The starting design is a 117-residue nanobody that sits against the phosducin domain of Drosophila melanogaster phosducin-like protein 2, using all three CDRs and a little framework. Every structure and binding effect here comes from computation, not experiment.

Target: QRDKKIDDMSLDELDELEDSEDEAVLEQYRQRRIAEMRATAEKARFGSVREISGQDYVNEVTKAGEGIWVVLHLYANGVPLCALIHHHMQQLAVRFPQTKFVRSVATTCIPNFPEKNLPTIFIYHEGALRKQYIGPLELRGDKLTAEELEFMLGQAGAVPT

Starting nanobody, numbered sequentially along the chain: EVQLVESGGGLVQPGGSLTLSCAASGFTERHPIRAWYRQAPGKKRELVAYILGGGITSYMKSVKGRFTISRDNAKNSVYLQMNSLRAEDTAVYYCAAGIIGGEPDYWGQGTLVTVSS

Predicted complex (target, then binder):
Amino acid sequence: QRDKKIDDMSLDELDELEDSEDEAVLEQYRQRRIAEMRATAEKARFGSVREISGQDYVNEVTKAGEGIWVVLHLYANGVPLCALIHHHMQQLAVRFPQTKFVRSVATTCIPNFPEKNLPTIFIYHEGALRKQYIGPLELRGDKLTAEELEFMLGQAGAVPT
Amino acid sequence: EVQLVESGGGLVQPGGSLTLSCAASGFTERHPIRAWYRQAPGKKRELVAYILGGGITSYMKSVKGRFTISRDNAKNSVYLQMNSLRAEDTAVYYCAAGIIGGEPDYWGQGTLVTVSS
Repeated sequence: QRDKKIDDMSLDELDELEDSEDEAVLEQYRQRRIAEMRATAEKARFGSVREISGQDYVNEVTKAGEGIWVVLHLYANGVPLCALIHHHMQQLAVRFPQTKFVRSVATTCIPNFPEKNLPTIFIYHEGALRKQYIGPLELRGDKLTAEELEFMLGQAGAVPT
Repeated sequence: EVQLVESGGGLVQPGGSLTLSCAASGFTERHPIRAWYRQAPGKKRELVAYILGGGITSYMKSVKGRFTISRDNAKNSVYLQMNSLRAEDTAVYYCAAGIIGGEPDYWGQGTLVTVSS
């Protein structure tokens, strides 16, 4: 008895069927699934920076959903540039509600993560890390503007350009 | 699926050096951080060092300055150079991946390092 209809399969699951089905039929399903993922991503309404901890990482970041871009801010309380990044991300989250912005105290996600490398921004798409910015030098220091952050996220693919 | 294989453990005298290697296979782009842990008899497993893409590293205090973690992306491998070894460095050393979000998702089988006269 089948556990899942072909219409409900992910792109990875469709690829697993490739040798057992007509290739033209599977390509049609693949293209339809891609279109559905794009439509779902365009309808996604996040709108704020979600606070998570390391225990939420898999569900909130790497399994956030097909087609979803995630911007993860790793921070520590009391680090001024982390506060600046959060302020900018709150603005960007409202402007780009299709992008999932999350933040976490870094040491809940990565043991002993050095404060000198904070803020850190990881950008994911469908569970794969696409870009990382680690530490103040990569993030322009305390002069970073929301527009500069938007540009950097756009170059990585996380927001529209 | 990620698979990790350590090598290079053994017996070494105090003050000596040893290089551990960890070869990885599988889908590693979801796991940007590679790490070494160790577990001494009767102790909790502890993080020794990790390395991020771009070569950013972190070390536990007791090994800083003596141990160096490095990676070779072409070989999908991570190394731990251990210098000035001490008896308290005796442990089973584990390569790990998937460390973001708490405990590692993937471990190697471990390699024993014994520092003894």

CDR2 spans the target's Ile110 to Pro114 loop and its strand residues Phe122, Gln132 and Ile134. In CDR3, Ile100 lies against target Tyr57, Ile110 and Phe122, while Gly101 shares a backbone hydrogen bond with target Cys109. CDR1 meets the target at Ile110 and from Glu126 to Leu129, and framework Leu47 rests on target Pro111.

The first variant combines glycine 55 to serine, serine 58 to asparagine and isoleucine 100 to leucine, and it is a far poorer predicted binder. Binder Gly55 had no regular partner, Ser58 touched target Pro114, and Ile100 met a hydrophobic cluster. The variant cannot be placed reliably, so no single mutation can be blamed.

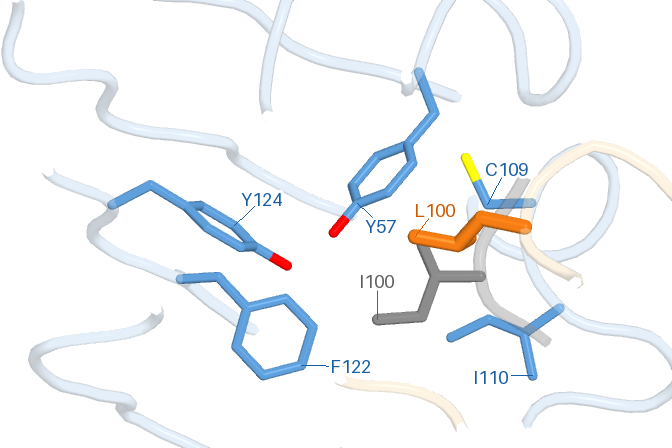
Isoleucine 100 to leucine near target Tyr57, Ile110 and Phe122, with the old side chain gray, the new one orange and target residues blue. Only one of the repeated predictions is pictured each time, with dashes for its possible hydrogen bonds; the text follows the consensus of the predictions, so the two can differ.

With arginine 30 to serine, proline 32 to leucine and glycine 53 to leucine, predicted binding is greatly reduced. The original residues contacted target Glu126 and Gly127, Leu129, and Gln132, respectively. No dependable pose emerges to show which change matters.

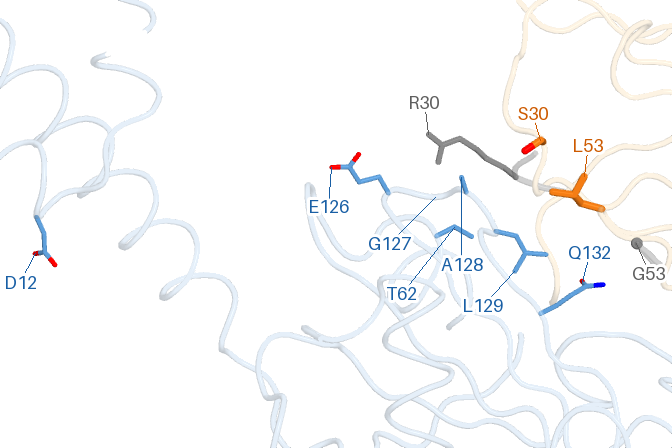
Arginine 30 to serine and glycine 53 to leucine, with target Glu126, Leu129 and Gln132.

Isoleucine 33 to leucine, in CDR1, is predicted to impair binding severely. Ile33 rested on target Ile110, and with leucine the docking becomes uncertain. Both are hydrophobic and equal in size, so the position of the branch probably matters.

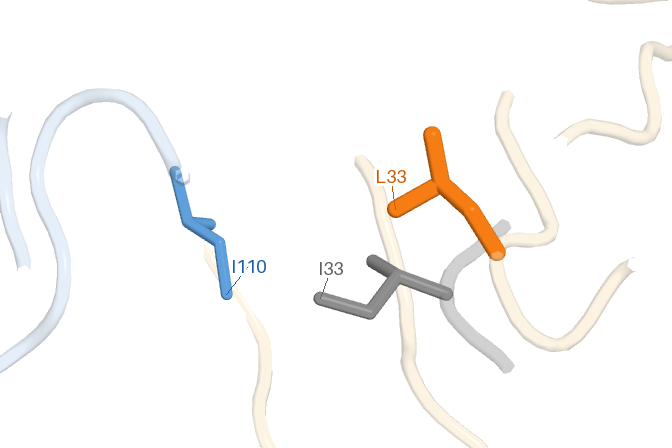
Isoleucine 33 to leucine beside target Ile110.

Arginine 30 to serine alone gives a poorer predicted binder. This CDR1 arginine hydrogen bonded to the backbone of target Glu126 and leaned on Gly127. Serine may be too small to support this edge of the interface, though there is no trustworthy pose to check.

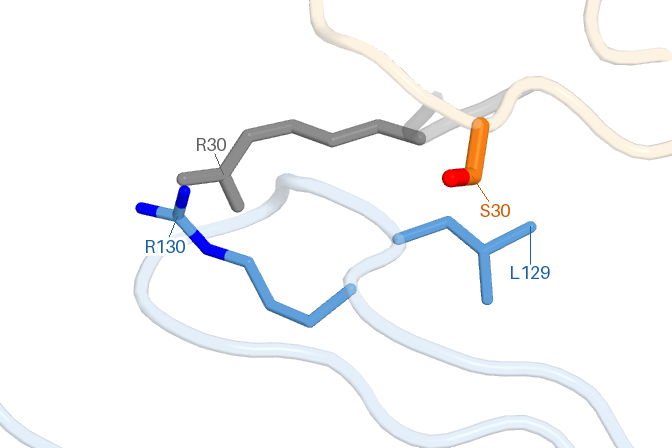
Arginine 30 to serine near target Leu129 and Arg130, with the old binder laid onto the new pose.

When glycine 54 is mutated to glutamine in CDR2, the modelled interface improves, and this variant replaces the starting design as the parent sequence. The contacts don't explain why. Gly54 only grazed target Gln132, and the glutamine finds no lasting partner, while binder Arg30 trades target Glu126 and Gly127 for Ala128.

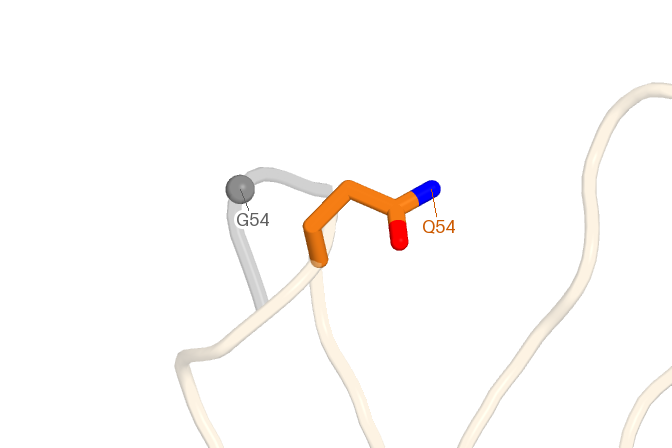
Glycine 54 to glutamine, with the old binder overlaid on the new pose and no target residue near enough to draw.

Combining serine 58 to asparagine, isoleucine 100 to leucine and glycine 101 to serine sharply reduces predicted binding. In the parent, Ser58 skimmed target Pro111 and Asn112, and the two CDR3 residues held their starting contacts. The variant has no convincing placement, and the result speaks only for this combination on this parent.

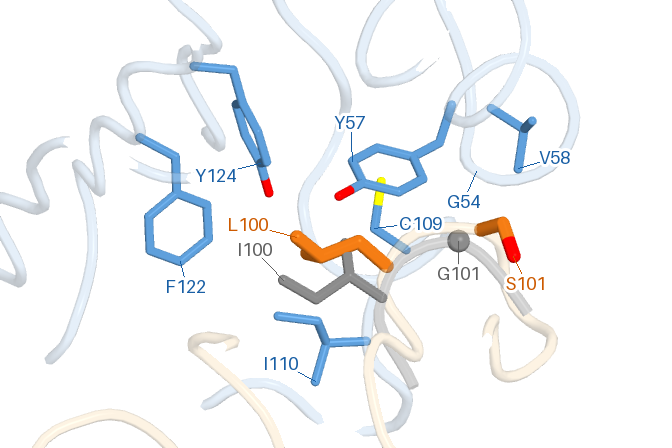
Isoleucine 100 to leucine and glycine 101 to serine, with target Tyr57, Cys109 and Phe122.

Glycine 53 to leucine, glycine 55 to serine and isoleucine 99 to aspartate together make a slightly better predicted binder, and all three enter the parent sequence. Where glycine had no stable contact, Leu53 covers Phe122, Leu129 and Gln132 on the target's strands. Ser55 brushes target Ile134, and position 99 swaps a faint touch on target Cys109 for equally faint ones on Thr62 and Tyr124.

Binder Ile56 also gains target Phe113, but Leu52 gives up target Phe113 and Ile134, and Ile33 leaves target Ile110. That trade in packing may be why the gain is small.

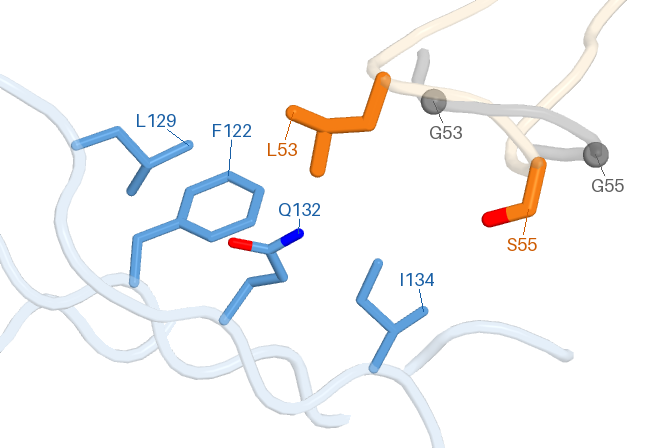
Glycine 53 to leucine and glycine 55 to serine by target Phe122, Leu129, Gln132 and Ile134, with the old binder overlaid on the new pose.

Tyrosine 50 to phenylalanine, in CDR2, is predicted to impair binding. The ring still lies on target Ile110 and now meets Asn112, but the hydrogen bond to the Pro111 backbone goes with the hydroxyl. Extra packing by binder Ile33 and Ser58 doesn't compensate, which suggests that the bond is valuable.

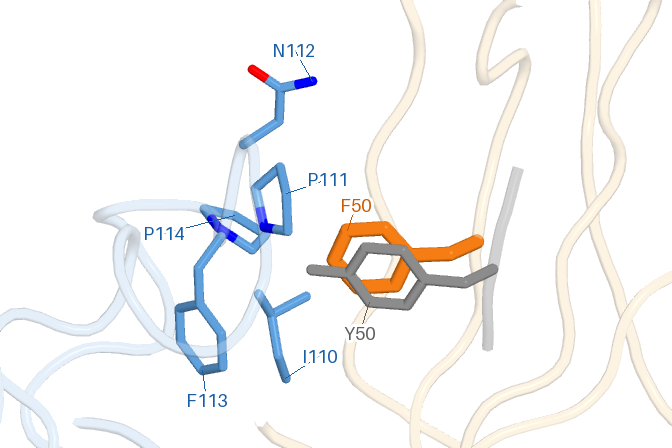
Tyrosine 50 to phenylalanine against the target loop from Ile110 to Pro114.

Predicted binding is essentially unchanged by leucine 53 to isoleucine. The side chain keeps target Phe122 and Gln132 but loses Leu129, while binder Asp99 gains packing and a hydrogen bond with target Tyr57. Branching seems to matter little here, and the parent keeps leucine.

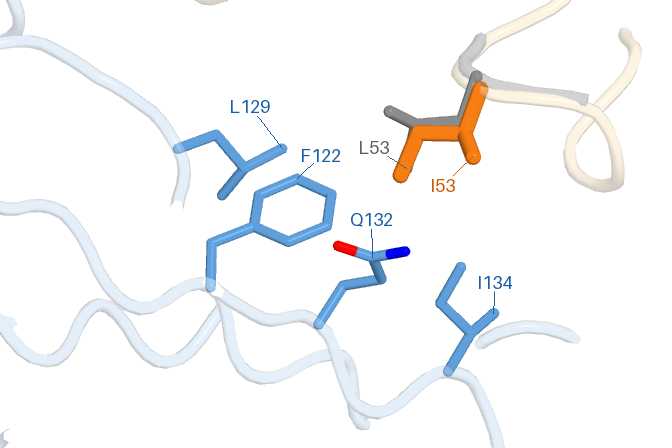
Leucine 53 to isoleucine, with target Phe122, Leu129 and Gln132.

Next door, leucine 52 to tyrosine makes the modelled interface deteriorate badly. Leu52 sat against target Phe122, whereas the variant has no well-defined pose. A larger, rigid ring with a polar tip may not fit that space.

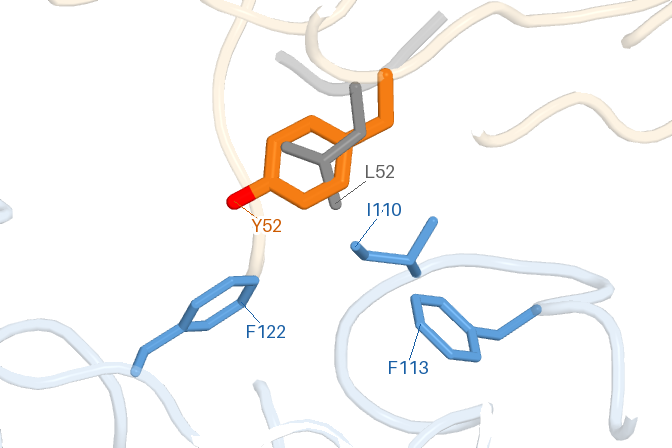
Leucine 52 to tyrosine among target Ile110, Phe113 and Phe122.

Pairing serine 58 to glutamine with glycine 101 to serine yields a much poorer predicted binder. Both parent residues hydrogen bonded to the target backbone, Ser58 at Asn112 and Gly101 at Cys109. Glutamine could be too long for the first bond, but the placement is uncertain and neither mutation is isolated.

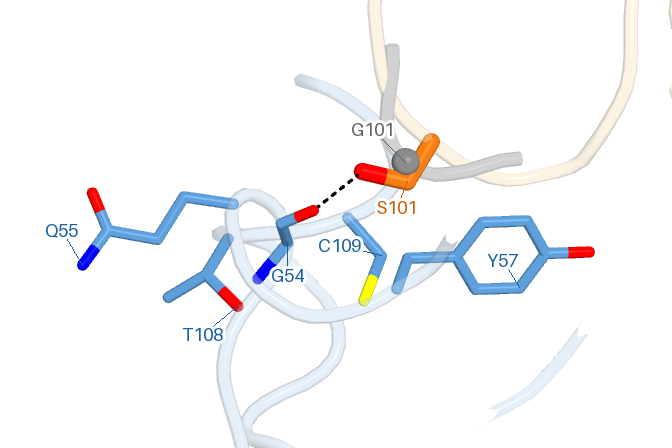
Glycine 101 to serine near target Tyr57, Thr108 and Cys109.

Arginine 30 to phenylalanine leaves predicted binding about level and is not carried forward. The contact with target Ala128 disappears and the ring finds no replacement, while binder Leu52 and Leu53 pick up target Phe113 and Ile134, respectively. This parent apparently doesn't need the positive charge.

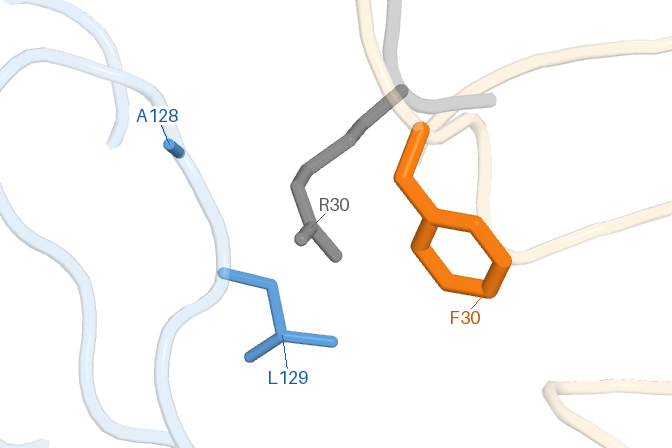
Arginine 30 to phenylalanine beside target Ala128 and Leu129.

After isoleucine 56 to threonine in CDR2, predicted binding is heavily reduced. Ile56 bridged the target's loop residues Phe113, Pro114 and Asn117 and its strand residue Ile134. Threonine is similarly branched but smaller and more polar, so lost hydrophobic coverage is a plausible reason that no clear pose remains.

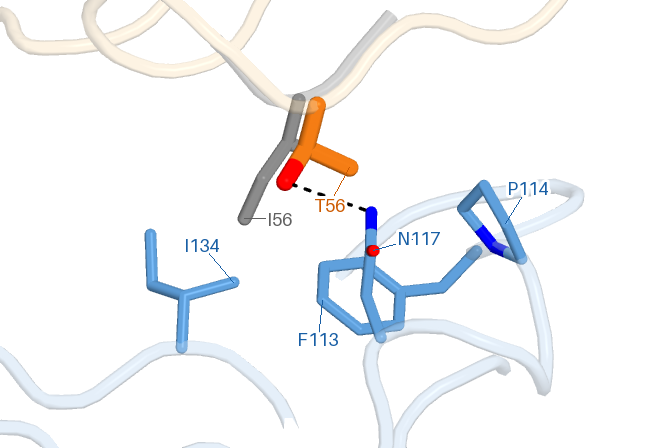
Isoleucine 56 to threonine, with target Phe113, Pro114, Asn117 and Ile134.

Isoleucine 100 to leucine with glycine 101 to serine produces a far better predicted binder, which becomes the parent sequence. Leu100 keeps target Tyr57 and Phe122 and exchanges Ile110 for Cys109. Ser101 lies against target Tyr57, and the backbone bond to Cys109 now comes from binder Gly102. Binder Asp99 also settles on Tyr57, and Ile33 regains target Ile110.

CDR3 appears to fit more snugly around that helical tyrosine, although the credit belongs to the pair. The same pair fared very badly alongside asparagine 58 on an earlier parent, so the surrounding sequence evidently matters.

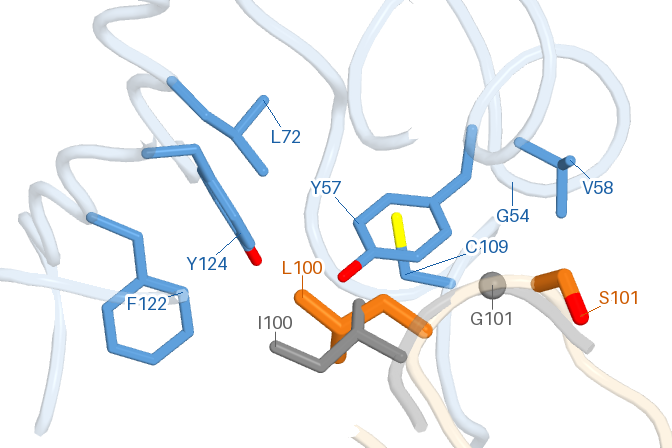
Isoleucine 100 to leucine and glycine 101 to serine amid target Tyr57, Cys109, Phe122 and Tyr124.

A variant with leucine 53 to glycine, threonine 57 to isoleucine and serine 58 to asparagine is a comparable predicted binder, so the parent stays. Gly53 loses the strand packing, Ile57 only skims target Pro114 and Asn117, and Asn58 preserves the bond to the target's Asn112 backbone. Asparagine is therefore acceptable in this setting.

Elsewhere, binder Ile33, Leu47 and Tyr50 lose contacts with target Ile110 and Pro111. CDR1 may make up for this, since Glu29 forms a salt bridge with target Arg130 and a backbone bond with Leu129, which binder Pro32 also touches.

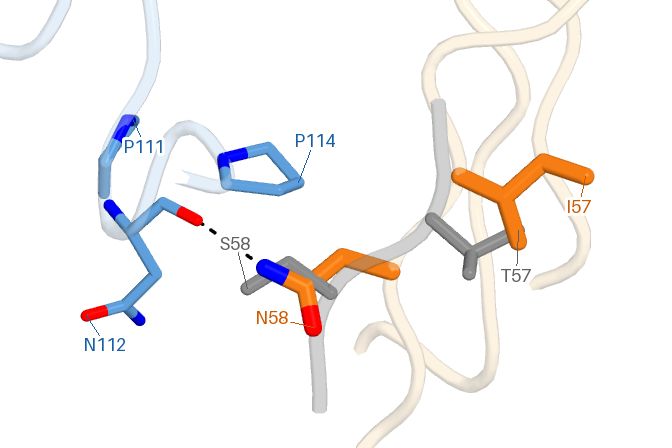
Serine 58 to asparagine and threonine 57 to isoleucine, with target Pro111, Asn112 and Pro114.

Reverting leucine 100 to isoleucine reduces predicted binding. The side chain returns from target Cys109 to Ile110, and binder Leu47 and Leu53 lose target Pro111 and Leu129, respectively. New hydrogen bonds, from Asp99 to target Tyr57 and from Ser101 to the backbone of target Gly54, don't recover the loss. This isolates a contribution from leucine in this parent, probably through its shape.

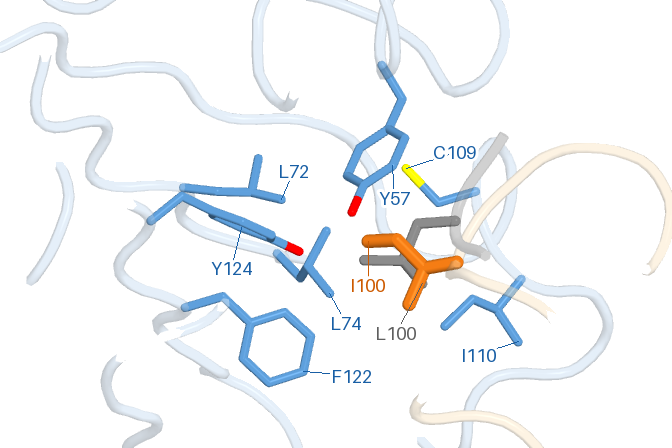
Leucine 100 to isoleucine, surrounded by target Tyr57, Cys109, Ile110 and Phe122.

Serine 101 to arginine makes no real difference to predicted binding, and serine is retained. Arginine keeps target Tyr57 and extends along the helix to Val58, while binder Tyr50 adds a bond to the target's Asn112 backbone. There seems to be room for a long side chain, but little reward.

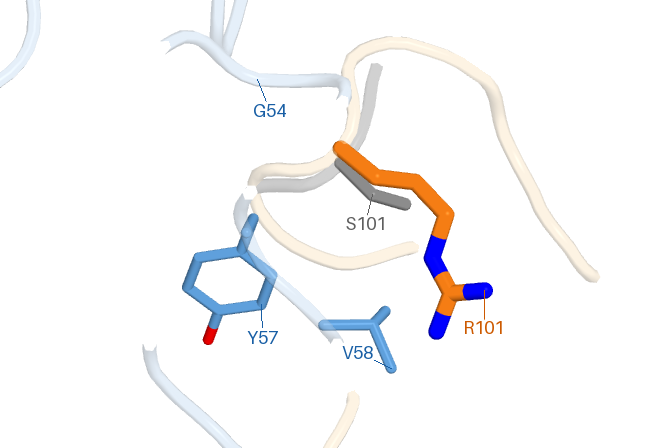
Serine 101 to arginine by target Gly54, Tyr57 and Val58.

With leucine 53 to alanine, predicted binding holds steady, and the parent is kept. Alanine reaches only target Phe122, and binder Leu47 and Ser101 lose their packing. As in the last glycine variant, binder Glu29 engages target Leu129 and Arg130, and Pro32 meets that same leucine. A small residue at 53 may let CDR1 move in and compensate.

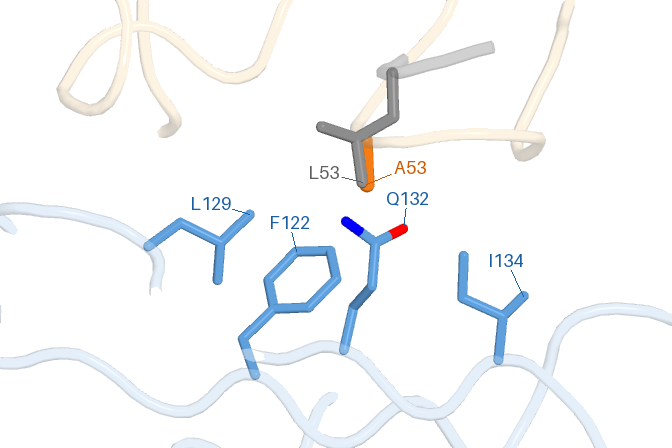
Leucine 53 to alanine facing target Phe122, Leu129 and Gln132.

Isoleucine 56 to histidine is predicted to impair binding greatly. The packing against target Phe113, Pro114, Asn117 and Ile134 gives way to an unresolved placement. A polar ring does as badly as the smaller threonine, which points to a need for a well-fitting hydrophobic side chain.

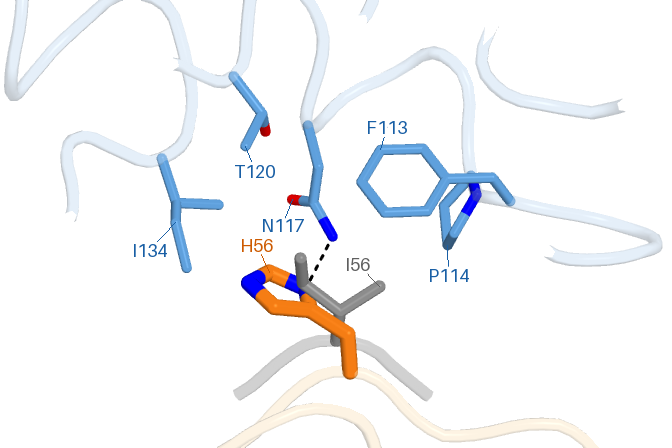
Isoleucine 56 to histidine among target Phe113, Pro114, Asn117 and Ile134.

The best design overall, a far better predicted binder than the start, has a confidently modelled interface. It carries glycine 53 to leucine, glycine 54 to glutamine, glycine 55 to serine, isoleucine 99 to aspartate, isoleucine 100 to leucine and glycine 101 to serine.

Final sequence: EVQLVESGGGLVQPGGSLTLSCAASGFTERHPIRAWYRQAPGKKRELVAYILLQSITSYMKSVKGRFTISRDNAKNSVYLQMNSLRAEDTAVYYCAAGDLSGEPDYWGQGTLVTVSS

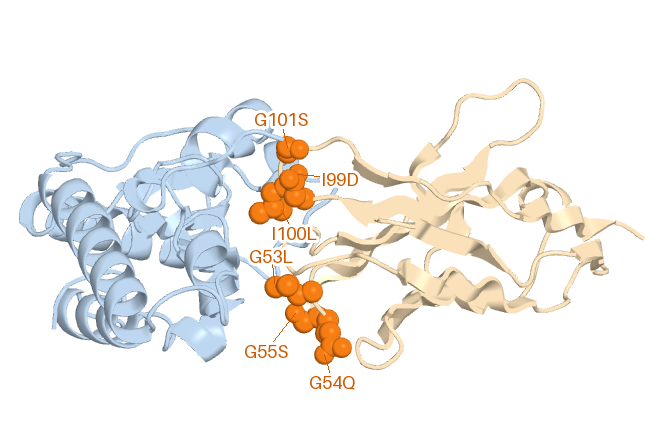
The whole final complex, with the target pale blue, the binder pale orange and side chains that differ from the start as orange spheres.

For this target, the predictions favor closely fitted aliphatic side chains: binder Ile33 on target Ile110, Leu52 on target Phe122, and Ile56 between target Phe113 and Ile134. With the final CDR2 and Asp99 in place, they favor Leu100 against target Tyr57, Cys109 and Phe122, with serine or arginine at 101. Binder Tyr50, Ser58 and Gly102 complete the interface with hydrogen bonds to the target backbone. Binder position 53 is forgiving, and 30 accepts phenylalanine as well as arginine.

The predictions argue against leucine at 33, phenylalanine at 50, tyrosine at 52, polar residues at 56 and, at least in the starting design, serine at 30. They also support retesting mutations that fare badly as a group, because the same mutations can improve predicted binding in another sequence.